# Reading a nanobody interface on phosphoribosyl-AMP cyclohydrolase

The surface this nanobody covers on phosphoribosyl-AMP cyclohydrolase from Methanococcoides burtonii has three parts: the N-terminal segment, a helix bearing both charged and hydrophobic side chains, and a short stretch of β-strand.

Target sequence: MIDLDTLKFDGNGLIGAIAQDNRTGEVLMFAFMNREALEKTIETGIAHYWSRSRQKLWKKGESSGHMQKVHELLIDCDMDAIILKISQEGGACHTGYRSCFYRNIEGDVVGEKVFDPADVY

Starting nanobody, 116 residues: QLQLVESGGGLVQAGGSLRLSCTASGSVSAEGWFRQGPGKEREFVAVIYVNSGLTYYVDSVKGRFTISRDNAKNTLYLQMNSLKSEDTAVYYCAAKISVSSRENYWGKGTRVTVSS

Every structure and binding outcome here is a computed prediction, with no experimental measurement behind it. Residues are numbered sequentially along each chain, rather than by an antibody convention. Each mutant is made from the current lead, the best design so far, and compared with it.

## 1. N51Y

Binder N51 only grazes E43, near the end of the target helix. By prediction, N51Y probably impairs binding, so the starting design remains the current lead.

The mutant has no reliable docked arrangement from which to read contacts. A plausible inference is that an aromatic ring is too bulky for this spot.

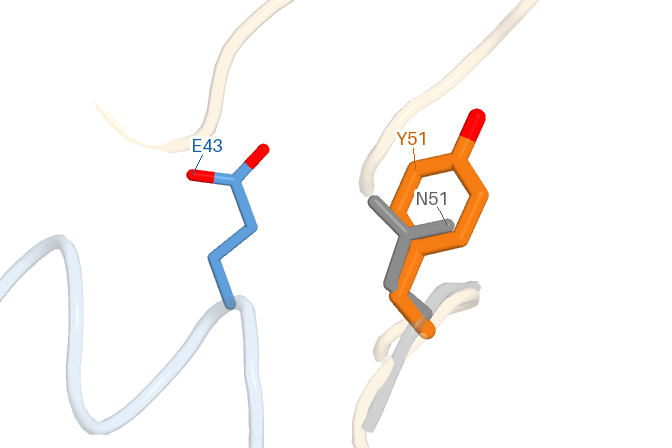
N51Y near target E43, with the old side chain in gray, the new one in orange and the target in blue. The close-ups each come from a single predicted structure, whose polar contacts are dashed; the discussion ignores those that don't recur across predictions.

## 2. S52F

Binder S52 hydrogen-bonds to the backbone of target I42, shares a backbone-to-backbone hydrogen bond with E43 and rests against T44. In silico, S52F should lower affinity sharply, and it is dropped.

The resulting complex is too uncertain to interpret. Where two backbones approach this closely, there is probably no room for phenylalanine.

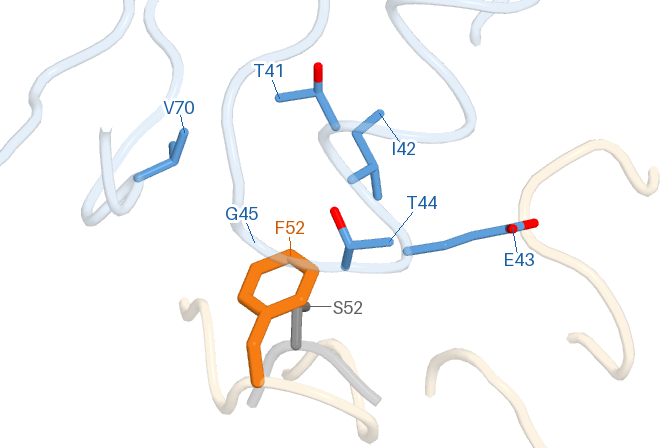
S52F with target residues T41 to G45 and V70.

## 3. L54V and V99F

Binder L54 lies against target I42, V70 and H71, spanning helix and strand, while binder V99 meets target I42 and E43. Set against the current lead, the double mutant is predicted to bind far more weakly. Neither substitution is kept.

No dependable binding geometry emerges. Valine may fall short of the strand, or phenylalanine may crowd the helix, but the two effects cannot be separated.

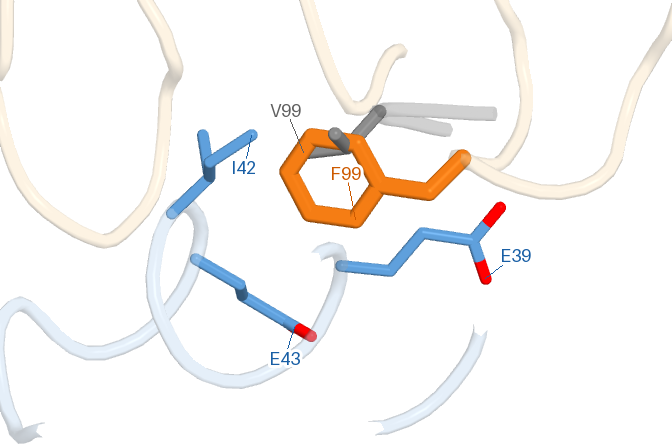
V99F with target E39, I42 and E43.

## 4. R102S

Binder R102 leans on target D5 and forms a salt bridge with it. One would expect the R102S mutant to bind about as tightly as the current lead, which stays unchanged.

Serine only brushes target D3 and D5, and binder V99 loses its packing against target E43. The salt bridge therefore seems dispensable. Surface ion pairs often contribute little, because water solvates the separated charges well.

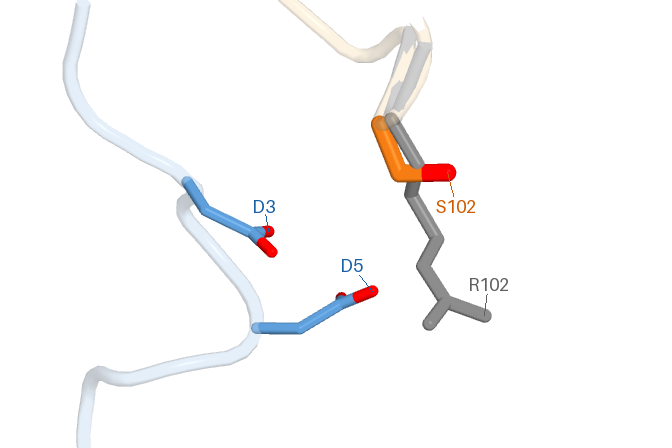
R102S with target D3 and D5.

## 5. S100G

Binder S100 makes only glancing contact with R35 and E39 on the target helix. Given S100G, the nanobody is predicted to bind better, and this mutant becomes the current lead.

The backbone of G100 now hydrogen-bonds to target R35. Glycine allows backbone angles that other residues resist, which may let the loop turn toward the arginine. Removing a side chain can thus create a contact.

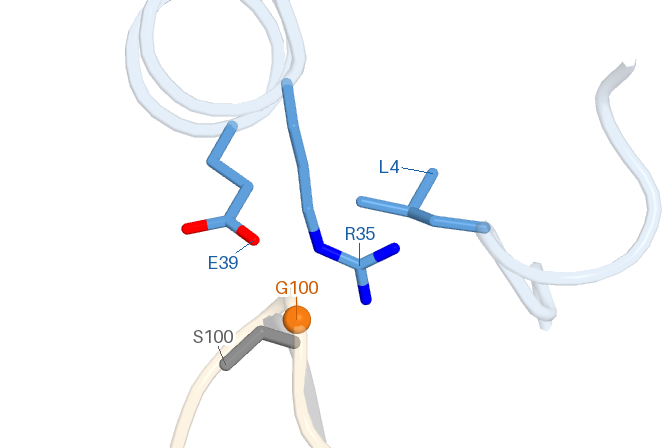
S100G with target L4, R35 and E39.

## 6. I97K

Binder I97 has no persistent contact with the target. With I97K in place, predicted binding is slightly better, and the substitution joins S100G in the current lead.

Lysine finds no lasting partner either, so contacts do not explain the gain. Long-range attraction to this acidic patch is possible, though speculative.

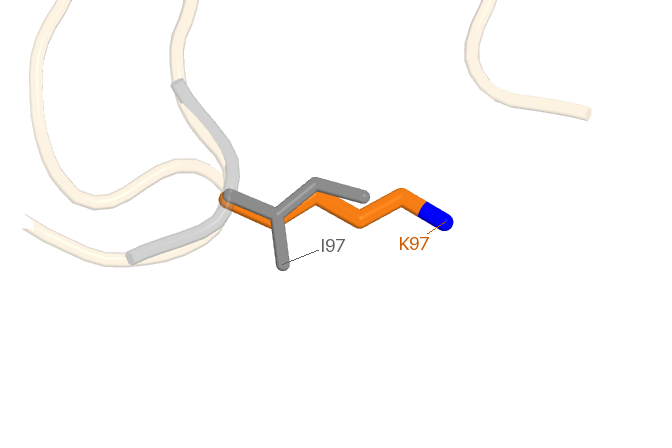
I97K, with no target residue near enough to draw.

## 7. E31W and S101A

Binder E31 just reaches target M1, and binder S101 has no regular partner on the target. As modelled, E31W with S101A probably impairs binding, and both are discarded.

Tryptophan still only skims M1, and alanine stays unengaged, although binder Y56 gains packing against target E72. These contacts neither explain the loss nor show which substitution causes it.

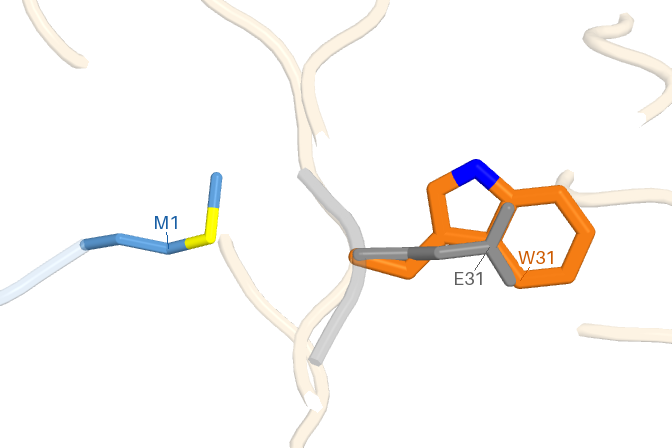
E31W beside target M1.

## 8. A94I and V99H

Binder A94 lies at the fringe of target M1, while binder V99 sits against target I42 and E43. In silico, A94I with V99H should lower affinity greatly, so the current lead stands.

The mutant cannot be placed on the target with confidence. Both mutants that put a ring at position 99 fare badly, suggesting a preference for compact valine, but each carries a second substitution that could be responsible.

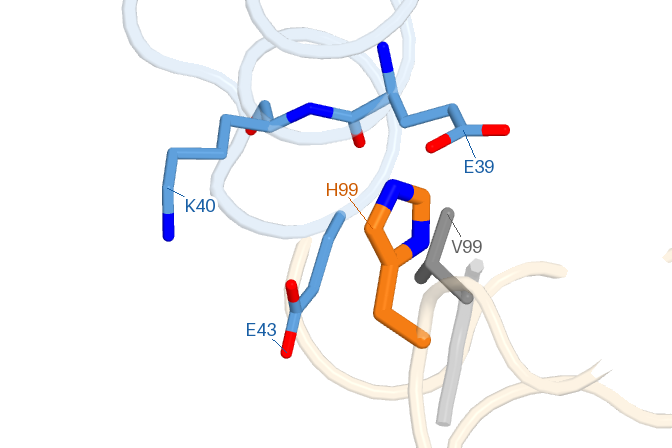
V99H with target E39, K40 and E43, the old binder superimposed on the new pose.

## 9. Y49L

Binder Y49 contacts target I2 and I42 and hydrogen-bonds to the I2 backbone, linking the N-terminal segment to the helix. Against the current lead, the Y49L mutant is predicted to bind far more weakly, and it is set aside.

Its placement is too doubtful to assign contacts. Leucine lacks the reach, flat ring and hydroxyl of tyrosine, and any of these losses could matter.

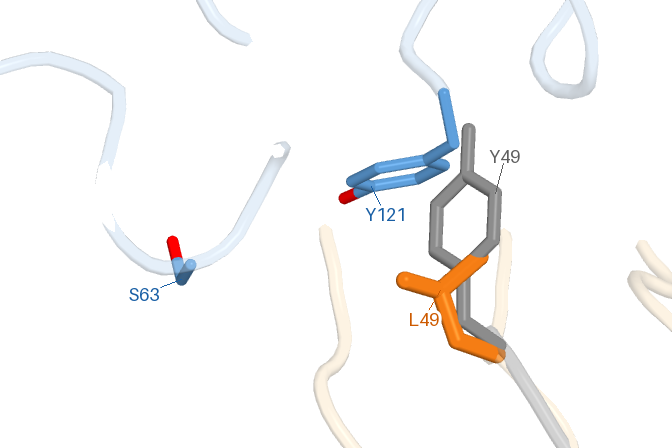
Y49L with target S63 and Y121, the old binder superimposed on the new pose.

## 10. S52A

Binder S52 holds the end of the target helix through hydrogen bonds to the I42 and E43 backbones and packing against T44. One would expect the S52A mutant to bind about as tightly as the current lead. Serine is retained.

Alanine lightly touches target residues I42 to G45. Binder N104 gains packing against target M1, while binder N51 loses its packing against target E43. Read alongside S52F, this suggests that small size matters more here than the hydroxyl.

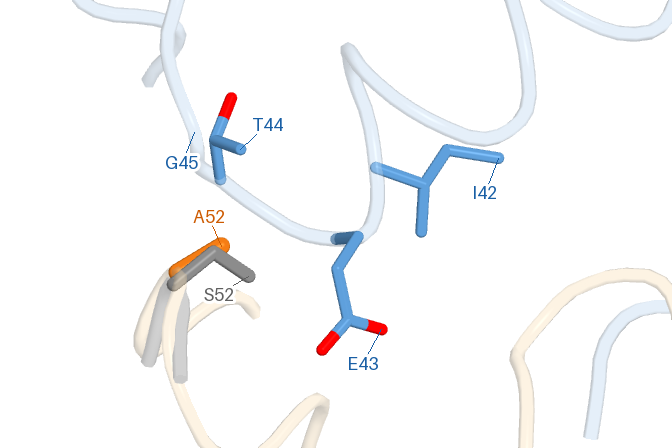
S52A with target I42, E43, T44 and G45.

## 11. A95M

Binder A95 has only marginal contact with target M1. If the nanobody is given A95M, it is predicted to bind worse, so alanine stays.

Methionine gets no firmer hold on M1, but contacts shift elsewhere. Binder F44, Y56 and V99 gain packing against target M1, I2 and E39, respectively. Binder N51 loses the hydrogen bond and packing it makes with target E43 in the current lead, and binder L54 leaves target V70. The larger side chain may act indirectly, by displacing its neighbours.

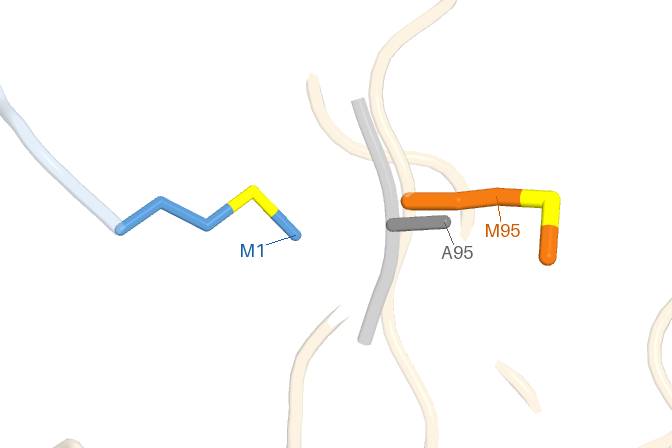
A95M beside target M1.

## 12. S29A and N51G

Binder S29 grazes target E43, while binder N51 rests against that glutamate and hydrogen-bonds to it. With S29A and N51G in place, the target is predicted to be engaged slightly better. Both enter the current lead.

A29 has no stable target contact, G51 scarcely reaches E43, and binder L54 loses its packing against target V70, so the contacts do not account for the gain. Glycine might ease strain in a tight turn, which would fit the poor showing of N51Y, but neither substitution is tested alone.

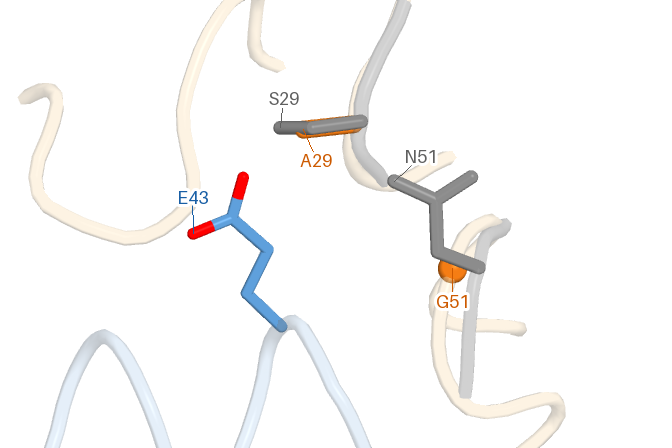
N51G and S29A with target E43.

## 13. Y49I and N104V

Binder Y49 bridges target I2 and I42 and hydrogen-bonds to the I2 backbone, while binder N104 only brushes target M1. By prediction, Y49I with N104V probably makes little difference to binding, and the pair is not carried forward.

Isoleucine keeps both packing contacts without the hydrogen bond. Binder V104 and F34 settle against target M1 as binder V47 leaves it. Binder K96 gains a hydrogen bond to the target I2 backbone, and binder S52 gains packing against target T44.

Tyrosine is therefore replaceable in this setting, despite the result for Y49L. Isoleucine may fit better than leucine, or N104V may offset a loss.

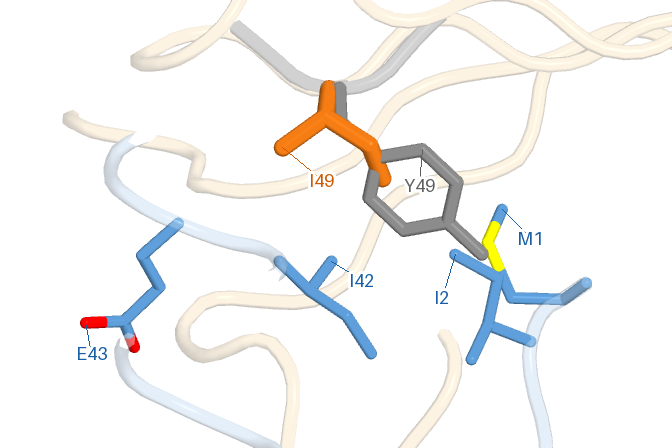
Y49I with target M1, I2, I42 and E43.

## 14. A94Y

Binder A94 is only just within reach of target M1. In silico, A94Y should lower affinity, and it is rejected.

Tyrosine does pack against M1, as do binder F34 and F44. However, binder V47 and K96 lose their packing there, and binder Y49 loses its hydrogen bond to the target I2 backbone. The ring probably shifts the target's N-terminus into a less favorable position.

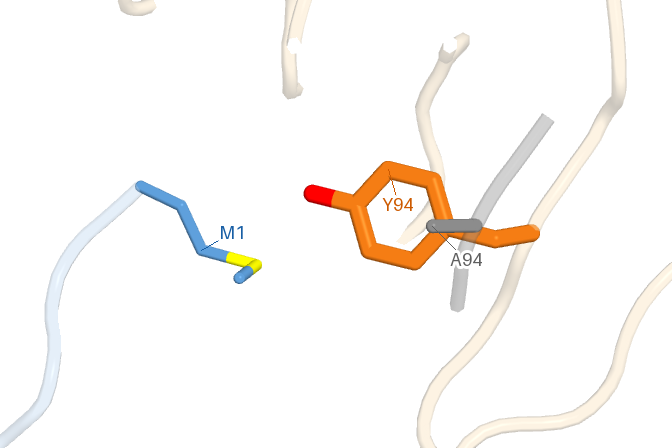
A94Y beside target M1.

## 15. G100R

Binder G100 hydrogen-bonds through its backbone to target R35. Compared with the current lead, the G100R mutant is predicted to bind more weakly, so glycine stays.

Arginine lies against target E39 and forms a salt bridge with it, but the R35 bond disappears. Binder S98 gains a hydrogen bond to E39, and binder L54 regains target V70. Binder V99 trades target E43 for L4, and binder Y49 loses its packing against target I2. Since glycine outperforms both serine and arginine, backbone geometry seems more valuable here than side-chain contacts.

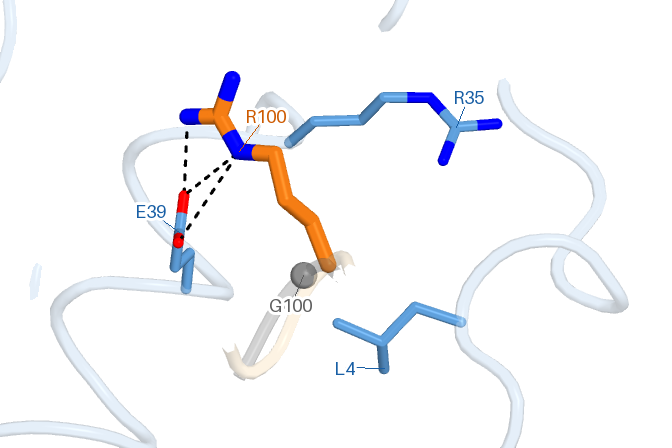
G100R with target L4, R35 and E39.

## The final design and what the target wants

The best design is mutant 12, which carries S29A, N51G, I97K and S100G. It is predicted to bind far better than the starting nanobody, with moderate confidence in the modelled interface.

Final sequence: QLQLVESGGGLVQAGGSLRLSCTASGSVAAEGWFRQGPGKEREFVAVIYVGSGLTYYVDSVKGRFTISRDNAKNTLYLQMNSLKSEDTAVYYCAAKKSVGSRENYWGKGTRVTVSS

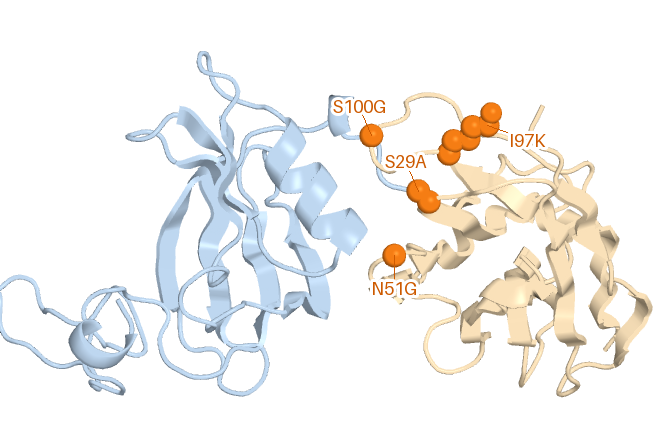
The whole final complex, with the target in pale blue, the binder in pale orange and the side chains that differ from the start as orange spheres.

The predictions favor a binder that combines hydrophobic packing with hydrogen bonds to the target's backbone. At the N-terminus, binder V47 and K96 pack against target M1, and binder Y49 spans target I2 and I42. Position 49 suits tyrosine, tolerates isoleucine when accompanied by N104V, and fares badly with leucine. Along the strand, binder L54 meets target H71, and binder Y56 bonds to the backbone of target L73, though neither position is probed alone.

Against the helix, the predictions favor small binder residues: serine or alanine at 52, glycine at 100 for the backbone bond to target R35 and, less certainly, valine at 99 and glycine at 51. Lysine at 97 is slightly preferred to isoleucine.

They disfavor aromatic rings at 51 and 52, probably also at 99, and added bulk at 94 and 95. Salt bridges to target D5 or E39 bring no evident advantage. This surface appears to reward a close backbone fit more than larger side chains.